Nanobody against a DUF4274 domain protein: what each mutation did at the interface

The target is a DUF4274 domain-containing protein from Erysipelotrichaceae, a family of bacteria; DUF marks a domain of unknown function. The sequence used may be only one domain of the protein. The binder is a nanobody of 113 residues, numbered here straight along the chain rather than by an antibody scheme.

Target sequence: MTYEDMQKQIDQYNWDDVFEFVKNLLNEPLCDLALAIKIFYLGDGYGFLINGNSCQNAWNTLMQKLYQDILAGKYKNNHPYEIPLTKVQVYKMKKMNIPPVFYEGYEGD

Starting binder sequence: QVQLQESGGGLVQPGGSLRLSCAASGTISSIILLGWYRQAPGKERELVASIFRGGNTKYAESVEGRFTISRDNVKNTLYLQMNSLKPEDTAMYYCRDLITGSWGQGTQVTVSS

Computed backbone of the complex, before any changes:
């Protein structure tokens, strides 16, 4: 599976209640931080970060693991990406001491 | 426990428009992932569109460009705007909380001359 194929499949995914497609894609060797962050925010990562972890369900389990894997450095900056957040959302995240990896993006070198 | 109730179905001519509504008994803004499904006679239910609490949407290929899913947290309502309707869109339409699996009762859409 090419990087471009993974990008297309993420864009076409309808986020069913199983989440197996996303789990498998996150474990692909070519999945980098750009894709991981994209998946995180498409799955309502902002809501996850701001509202906390109050429920046990498959969505919360996925998001908690993805959050921890991003922080642990599992995914590398291989492609540039922008963060799909408003300036107000970024300001709130900074005030809550959310780790910068979730709002800084990557311009490339 | 959030209860879901659809409305806005009816009989419409090909090319026409309808707007479906799904009212929630609780706070819709707390529902992480909502969607519209449809079931035509003799067919299985299929996902038509979904929307995350944060606003991200996805559509089935058969409706992309014609249907728009949205939610209004002030009115506590999920919507499906259906334009350029075709006879193939005839079905019972259901809203669903995709995280809990809860279903509404359904509203019938019939596209016929």
């Amino acid at each position: 599976m090419t990087y471009e194929d993974m990008q297309k499949q993420i864009d076409q995914y309808n986020w069913d209640d199983v989440f197996e497609f996303v789990k498998n894609l996150l474990n692909e060797p070519l999945c980098d931080l750009a894709l991981a962050i994209k998946i995180f925010y498409l799955g309502d990562g902002y809501g996850f970060l701001i509202n906390g972890n109050s429920c046990q369900n498959a969505w919360n389990t996925l998001m908690q693991k993805l959050y921890q894997d991003i922080l642990a450095g599992k995914y590398k900056n291989n492609h540039p990406y922008e963060i799909p957040l408003t300036k107000v959302q970024v300001y709130k995240m900074k005030k809550m001491n959310i780790p910068p990896v979730f709002y800084e993006g990557y311009e490339g070198d | 426990q959030v209860q879901l109730q659809e409305s806005g179905g009816g009989l419409v001519q090909p090319g026409g428009s309808l707007r479906l509504s799904c009212a929630a008994s609780g706070t819709i803004s707390s529902i992480i992932l909502l969607g519209w499904y449809r079931q035509a006679p003799g067919k299985e239910r299929e996902l038509v569109a979904s929307i995350f609490r944060g606003g991200n949407t996805k559509y089935a290929e058969s409706v992309e460009g014609r249907f728009t899913i949205s939610r209004d947290n002030v009115k506590n309502t999920l919507y499906l705007q259906m334009n350029s309707l075709k006879p193939e869109d005839t079905a019972m339409y259901y809203c669903r909380d995709l995280i809990t699996g809860s279903w509404g009762q359904g509203t019938q859409v019939t596209v016929s001359s």

Every structure and every effect on binding below was computed by a prediction model, so treat them as reasonable guesses, not measurements.

The site on the target combines helix residues (Asp11, Gln12, Tyr41, Leu42, Gly43, Gly47, Phe48, Asn51, Trp59) with loop residues (Tyr13 to Asp17, Asp44, Gly52, Cys55, Asn57). It offers aromatic surface, several acidic side chains and some exposed backbone.

In the starting model, most binder contacts came from CDR2. Phe52 packed on the target's Trp15, Gly43 and Asp44, and Arg53 formed a salt bridge with Asp44. Side chains of Ser50, Asn56 and Lys58 hydrogen-bonded to target backbone: Ser50 to Asn14, Asn56 to Tyr41 and Leu42, Lys58 to Asp11. Lys58 also packed on Tyr13 and Asn14. Outside CDR2, Ile32 (CDR1) sat on Trp59, Ile99 (CDR3) on Asn57 and Trp59, and framework Leu47 on Asn14.

Each candidate below was built on the best design so far, called the reference.

1. What happened to predicted binding with F52W and N56L, both in CDR2, was that it went down, so the reference stayed as it was. Phe52 had packed on Trp15, Gly43 and Asp44, while the Asn56 side chain had hydrogen-bonded to the backbone of Tyr41 and Leu42. The model could not place either replacement with confidence. Leucine cannot hydrogen-bond through its side chain, which may be part of the problem, but the pair doesn't separate the two effects.

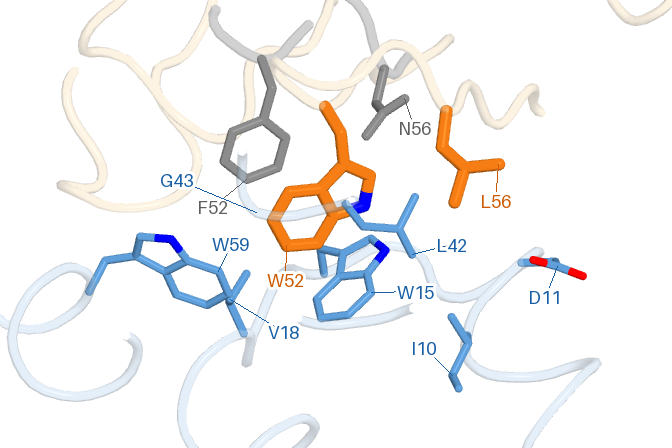
Close-up of F52W and N56L near target residues Trp15, Leu42, Gly43 and Trp59, with the old side chains in gray, the new ones in orange and the target's in blue. Dashes in these pictures mark polar contacts in a single prediction; the text goes by what most predictions agree on, which may be fewer bonds.

2. After I32R in CDR1 and N56Y in CDR2, the binder was predicted to hold on to the target more loosely than the reference did, and it was dropped. Ile32 had rested on Trp59, and Asn56 had bonded to the backbone of Tyr41 and Leu42. Neither new side chain got a trustworthy position. Arginine puts a charge where a greasy side chain had met an aromatic ring, a plausible cost, though N56Y could equally be to blame.

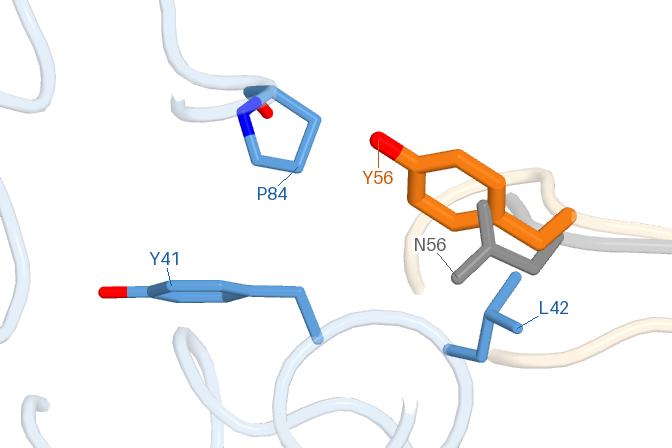
Close-up of N56Y near target residues Tyr41, Leu42 and Pro84, with the variant laid onto the earlier design's pose.

3. The binder bearing F52H (CDR2) and I99M (CDR3) was expected to stick to the target worse than the reference, which therefore carried on. Phe52 had covered Trp15, Gly43 and Asp44; Ile99 had packed on Asn57 and Trp59. The variant's own contacts were too uncertain to read. Histidine is more polar than phenylalanine and may suit that packing less well, but I99M changed at the same time.

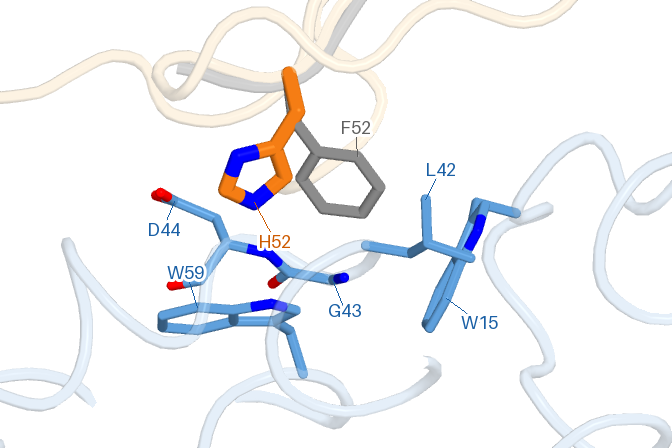
Close-up of F52H near target residues Trp15, Leu42, Gly43, Asp44 and Trp59, with the variant laid onto the earlier design's pose.

4. The N56Y variant, this time with nothing else changed, was predicted to bind less strongly, and the reference was kept. That makes it a clean test of the position. The asparagine's amide had hydrogen-bonded to the backbone of Tyr41 and Leu42, and no dependable arrangement emerged for the tyrosine. A likely reason is that the much bulkier tyrosine, lacking an amide, could not replace those bonds.

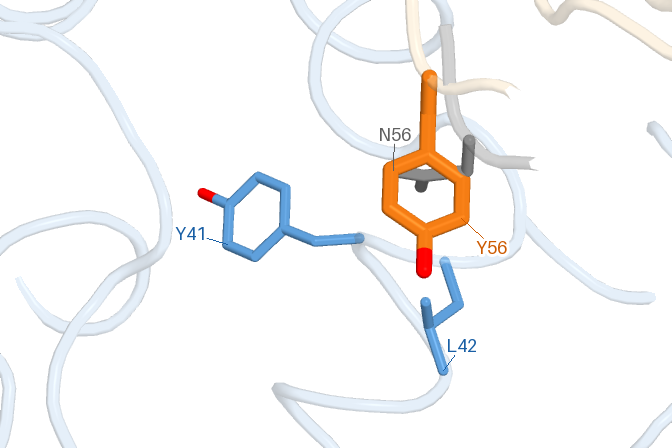
Close-up of N56Y near target residues Tyr41 and Leu42.

5. Due to F52Y, a single mutation, the interaction was predicted to be undermined, and the reference did not change. Tyrosine is phenylalanine plus one hydroxyl, so the aromatic ring itself was retained. Phe52 had packed on Trp15, Gly43 and Asp44, whereas the model was unsure where Tyr52 would go. The added polar group may be poorly accommodated in that packing, although without a reliable pose this remains a guess.

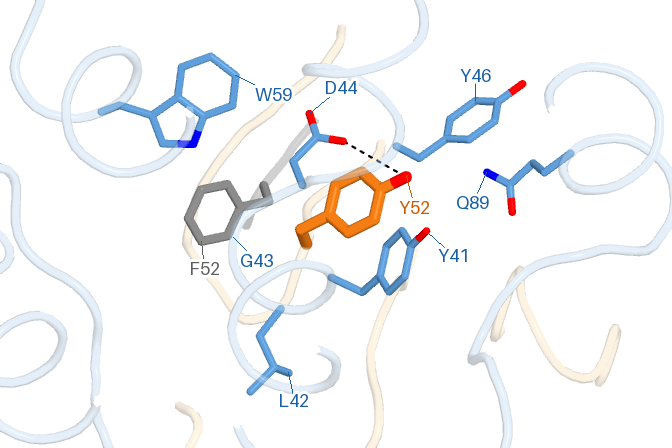
Close-up of F52Y near target residues Leu42, Gly43, Asp44, Tyr46 and Trp59.

6. Introducing R53S and G54L, neighbors in CDR2, into the binder was predicted to lower its affinity for the target, so neither was carried forward. Arg53 had made a salt bridge with Asp44; Gly54 had only grazed that same residue. The new side chains could not be positioned reliably. Serine has no charge to pair with the aspartate, which probably hurt, but the share owed to G54L is unknown.

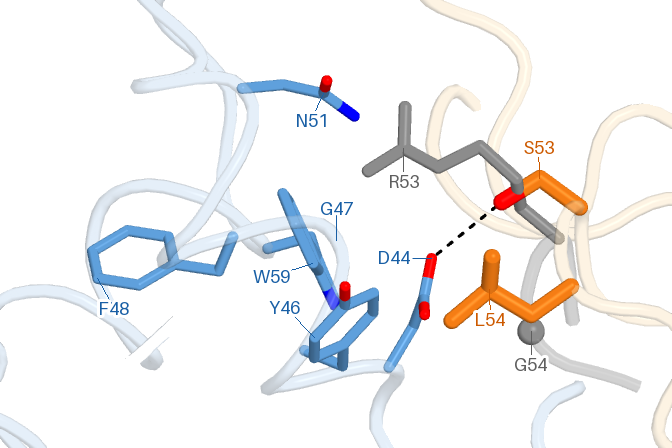
Close-up of R53S and G54L near target residues Asp44, Tyr46, Gly47, Asn51 and Trp59.

7. What happened to predicted binding with I32S (CDR1) and K58Y (CDR2) was that it went down, leaving the reference in place. Ile32 had packed on Trp59. Lys58 had hydrogen-bonded to the backbone of Asp11 and lain against Tyr13 and Asn14. No firm contacts could be assigned to the replacements. Serine offers much less greasy surface to a tryptophan than isoleucine does, a possible factor alongside the loss of the lysine.

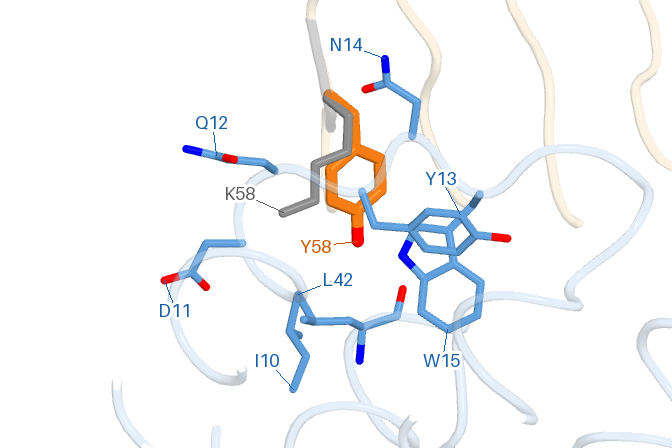
Close-up of K58Y near target residues Asp11, Gln12, Tyr13, Asn14 and Trp15, with the variant laid onto the earlier design's pose.

8. After K58W and Y59Q, adjacent in CDR2, the binder was predicted to hold on to the target more loosely than the reference did, and it was set aside. Lys58 had bonded to the Asp11 backbone and packed on Tyr13 and Asn14, while Tyr59 had scarcely met Asn14. Again the model offered no settled pose. Tryptophan gives up lysine's positive charge beside an acidic residue, which may matter more than the change at 59, though this pair can't prove it.

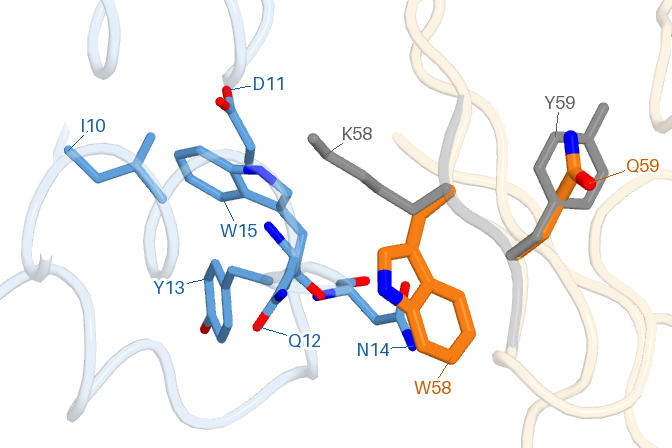
Close-up of K58W and Y59Q near target residues Asp11, Gln12, Tyr13, Asn14 and Trp15, with the variant laid onto the earlier design's pose.

9. The binder bearing R53K (CDR2) and L98F (CDR3) was expected to stick to the target worse than the reference, so the reference held. Arg53 had its salt bridge with Asp44, and Leu98 had only brushed Trp15. Lysine keeps the positive charge, so charge alone does not account for the drop. With two mutations and no confident placement for either, the contacts leave this result unexplained.

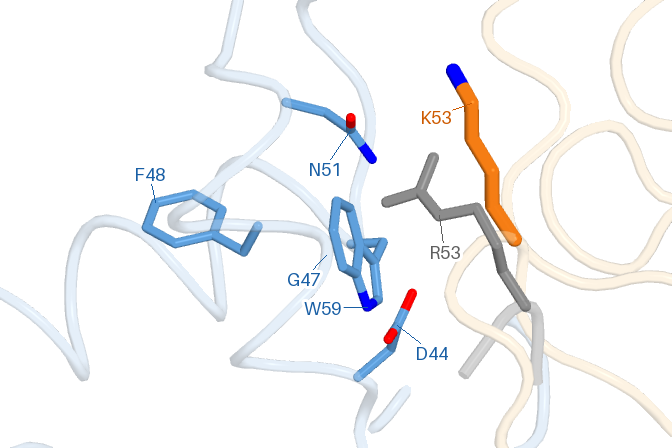
Close-up of R53K near target residues Asp44, Gly47, Phe48, Asn51 and Trp59.

10. The G54Y variant was predicted to bind more strongly, and it became the new reference. Gly54 in CDR2 had barely met Asp44. Tyr54 packed on the target's Tyr46 and Gly47 and hydrogen-bonded to Asn51, while the binder's Arg53 gained a hydrogen bond to the backbone of Gly47. The likely reason is simple: glycine has no side chain to offer, and tyrosine brings both a ring and a hydroxyl.

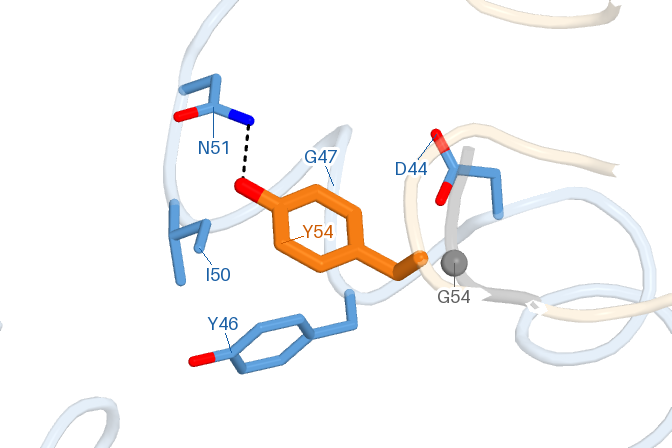
Close-up of G54Y near target residues Asp44, Tyr46, Gly47, Ile50 and Asn51.

11. Due to L33R (CDR1) and K58R (CDR2), the interaction was predicted to be badly undermined, and the reference with Tyr54 stayed. Leu33 had made only slight contact with Trp15, and Lys58 had bonded to the backbone of Asp11. Neither arginine could be placed with any certainty. K58R preserves the charge, so L33R, which puts a charge in place of a greasy side chain, may be the costlier change, but they were never separated.

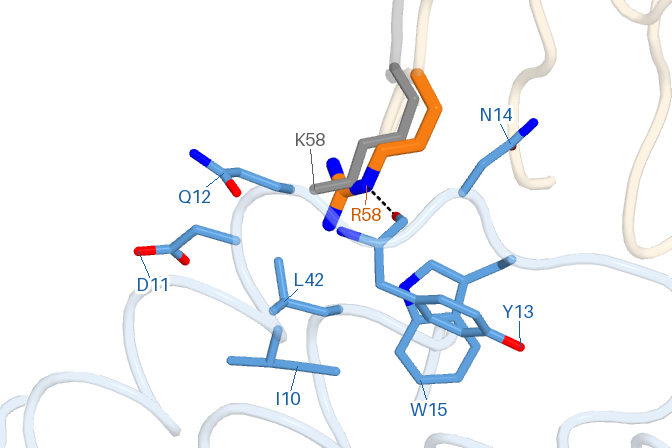
Close-up of K58R near target residues Asp11, Gln12, Tyr13, Asn14 and Trp15.

12. Introducing R53L and Y54N, side by side in CDR2, into the binder was predicted to lower its affinity for the target sharply, and both were discarded. In the reference, Arg53 paired with Asp44, bonded to the Gly47 backbone and packed on Gly47; Tyr54 packed on Tyr46 and Gly47 and bonded to Asn51. The model lost confidence in both positions. Removing a positive charge and an aromatic ring together plausibly explains the size of the drop, without dividing it between them.

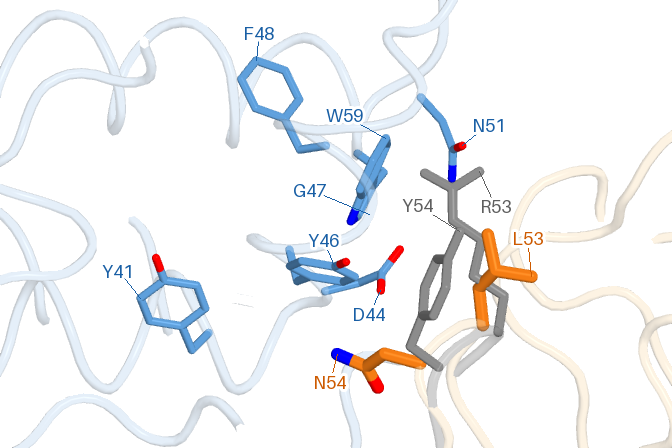
Close-up of R53L and Y54N near target residues Asp44, Tyr46, Gly47, Asn51 and Trp59, with the variant laid onto the earlier design's pose.

13. What happened to predicted binding with F52L (CDR2) and I99T (CDR3) was that it went down a long way, and the reference was retained. Phe52 had packed on Trp15, Gly43 and Asp44, and Ile99 on Phe19, Asn57 and Trp59. Nothing dependable could be read for the new pair. Leucine is still greasy but has no aromatic ring, which may weaken the packing at 52; I99T may have contributed too.

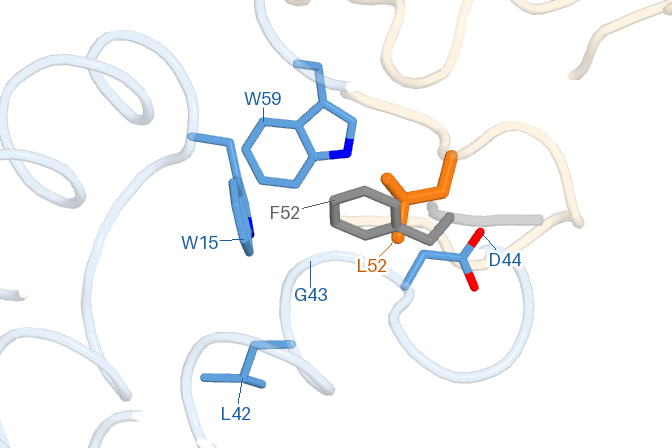
Close-up of F52L near target residues Trp15, Leu42, Gly43, Asp44 and Trp59.

14. After S50N and R53G, both in CDR2, the binder was predicted to hold on to the target far more loosely than the reference did, so it went no further. Ser50 was by now only skimming Asn14, whereas Arg53 held its salt bridge with Asp44 plus a backbone hydrogen bond and packing at Gly47. The variant's pose was unreliable. Glycine removes the whole arginine side chain, probably the heavier loss, though S50N was never tried alone.

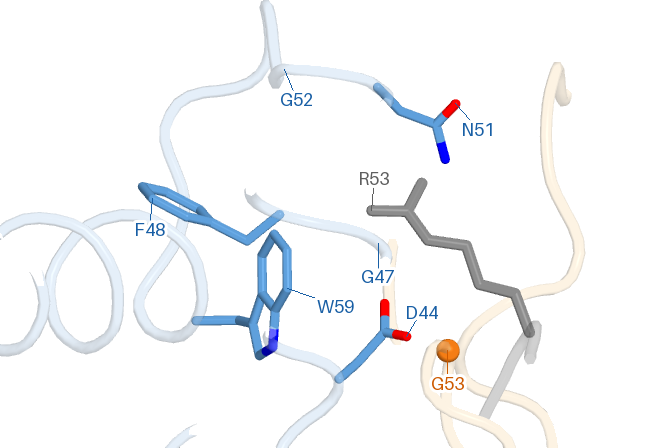
Close-up of R53G near target residues Asp44, Gly47, Phe48, Asn51 and Trp59, with the variant laid onto the earlier design's pose.

15. The binder bearing S50Q (CDR2) and L98I (CDR3) was expected to stick to the target better than the reference, and both mutations were carried forward. Ser50 had barely reached Asn14; Gln50 packed on Trp15 and hydrogen-bonded to its backbone. Residue 98 went from a light touch on Asp16 to packing on it, and the binder's Leu33 now packed on Trp15. Glutamine's longer, amide-tipped side chain probably helped, but the credit can't be divided.

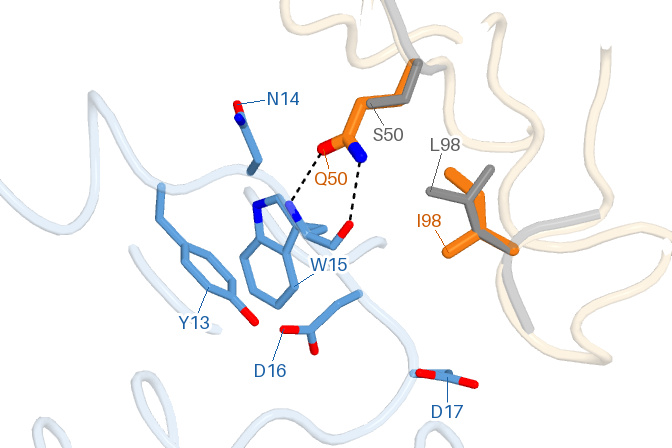
Close-up of S50Q and L98I near target residues Tyr13, Asn14, Trp15, Asp16 and Asp17.

16. The variant with N56Y (CDR2) and G101N (CDR3) was predicted to bind less strongly, and the reference remained. Asn56 had hydrogen-bonded to the Tyr41 backbone; Tyr56 made only faint contact with Tyr41, Leu42 and Pro84. Residue 101 had no steady target contact before or after. The binder's Tyr37 gained a hydrogen bond to Asp16, but Gln50 lost its packing on Trp15 and Arg53 its packing on Gly47. Losing the asparagine's amide is the likeliest culprit, in line with N56Y alone.

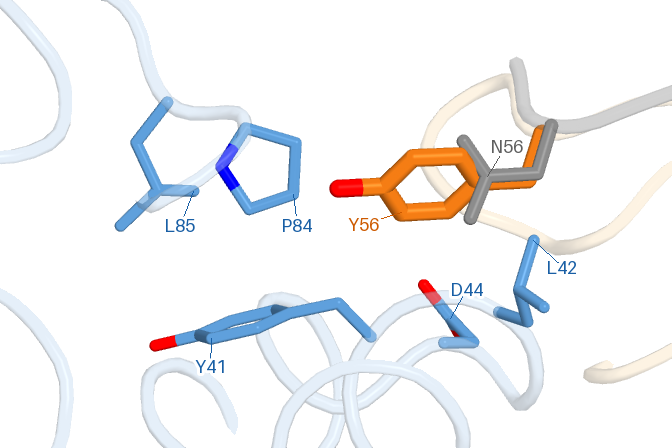
Close-up of N56Y near target residues Tyr41, Leu42, Asp44, Pro84 and Leu85.

17. Due to T57A (CDR2) and I99N (CDR3), the interaction was predicted to be strongly reinforced, and the pair entered the new reference. Residue 57 had no steady target contact either way. At 99, isoleucine had packed on Asn57 and Trp59, while asparagine packed on Asp17. The binder's Ile32 now also met Asn57, Leu33 met Asp16, and Phe52 met Trp59. Arg53, however, lost its salt bridge with Asp44 and its contacts with Gly47. A polar side chain may sit better beside an aspartate, but the two mutations were not tested apart.

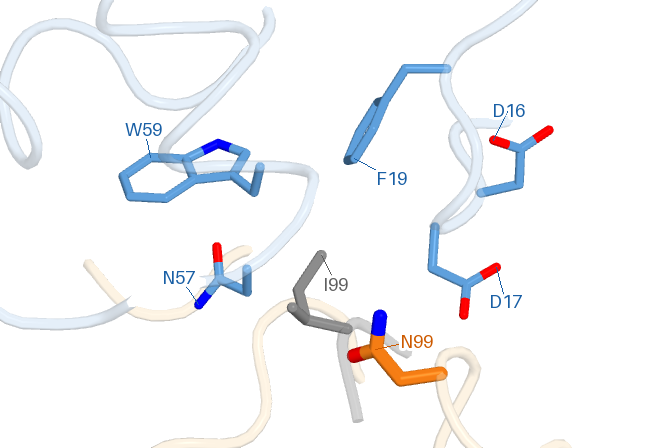
Close-up of I99N near target residues Asp16, Asp17, Phe19, Asn57 and Trp59.

18. Introducing I32T (CDR1) and Y54W (CDR2) into the binder was predicted to lower its affinity for the target sharply, so the reference kept both original residues. Thr32 still packed on Trp59 and bonded to Asn57. Trp54 kept its backbone hydrogen bond to Asp44 and its packing on Asp44, Gly47 and Asn51, but lost Trp59. Elsewhere, Leu33 came off Asp16 and Lys58 came off Tyr13, while Gln50 and Lys58 bonded to the backbone of Asn14 and Gln12 instead. These modest shifts don't fully account for so large a drop.

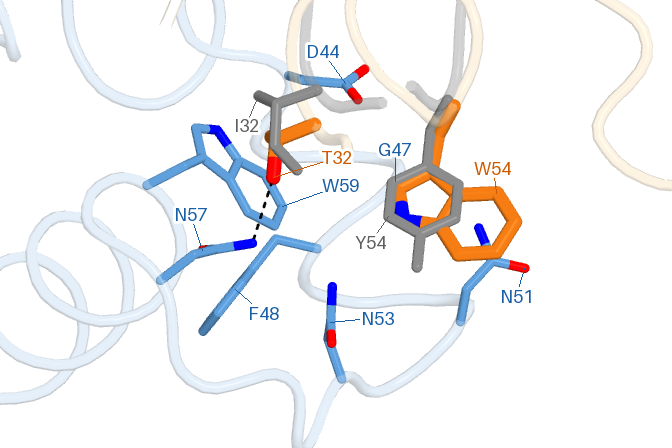
Close-up of I32T and Y54W near target residues Asp44, Gly47, Asn51, Asn57 and Trp59.

19. What happened to predicted binding with Q50S and N56K, both in CDR2, was that it went down a long way, and the reference stood. Gln50 had packed on Asn14 and Trp15 and bonded to the Trp15 backbone. The Asn56 side chain had bonded to the backbone of Tyr41 and Leu42, while its own backbone bonded to Asp44. The model could not settle either replacement. Serine is shorter than glutamine and may not reach as far, but N56K could have done as much damage.

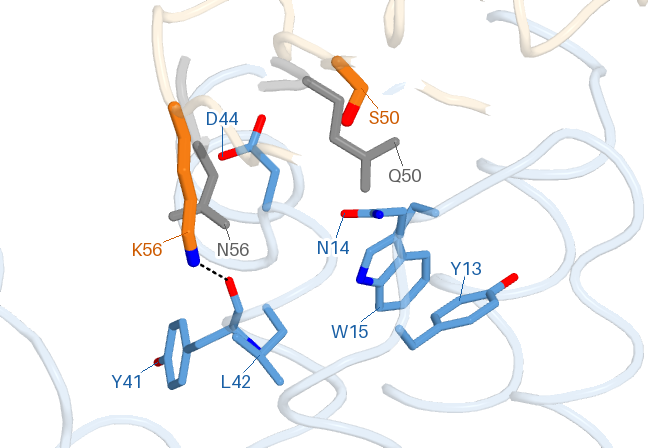
Close-up of Q50S and N56K near target residues Asn14, Trp15, Tyr41, Leu42 and Asp44.

That was the last candidate. The best design overall was the reference carrying S50Q, G54Y, T57A, L98I and I99N, predicted to bind far better than the starting nanobody.

Final binder sequence: QVQLQESGGGLVQPGGSLRLSCAASGTISSIILLGWYRQAPGKERELVAQIFRYGNAKYAESVEGRFTISRDNVKNTLYLQMNSLKPEDTAMYYCRDINTGSWGQGTQVTVSS

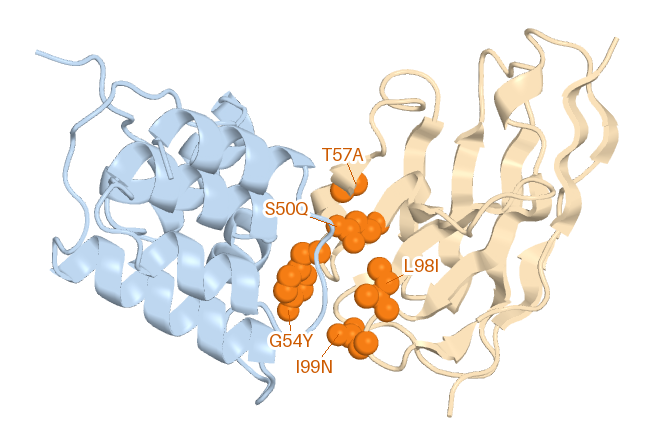
The whole final complex, target in pale blue and binder in pale orange, with the side chains that differ from the start shown as orange spheres.

So what does this target want from a binder? The predictions favor a CDR2 that does most of the work. At 52 they favor phenylalanine, packed against Trp15, Gly43, Asp44 and Trp59: tyrosine alone did worse, and tryptophan, histidine and leucine did worse in pairs. At 56 they favor asparagine, whose amide serves the backbone of Tyr41 and Leu42. Tyrosine failed there alone, and leucine and lysine failed in company.

At 54, a large aromatic with a hydroxyl looks best. Tyrosine beat glycine by itself, while leucine, asparagine and tryptophan lost only alongside other mutations. At 50, glutamine is favored for its reach to Trp15, though it arrived with L98I. Lysine is the safe choice at 58, near Asp11, Gln12, Tyr13 and Asn14; tyrosine, tryptophan and arginine all came out worse, always with a partner.

Around CDR2, keep a greasy side chain at 32, facing Asn57 and Trp59, and at 33, facing Trp15 and Asp16. Arginine, serine and threonine at 32, and arginine at 33, all belonged to losing pairs. Asparagine at 99, beside Asp17, came with the largest gain, but T57A came with it. Framework Leu47 kept its packing on Asn14 and was never varied.

Arg53 deserves caution. Every replacement lost, always in a pair, yet the final model no longer shows its salt bridge with Asp44. Keeping it is prudent; its role is unproven.

Above all, the predictions advise against trading away the amide at 56 or the plain phenyl ring at 52, the two original side chains whose loss was tested in isolation.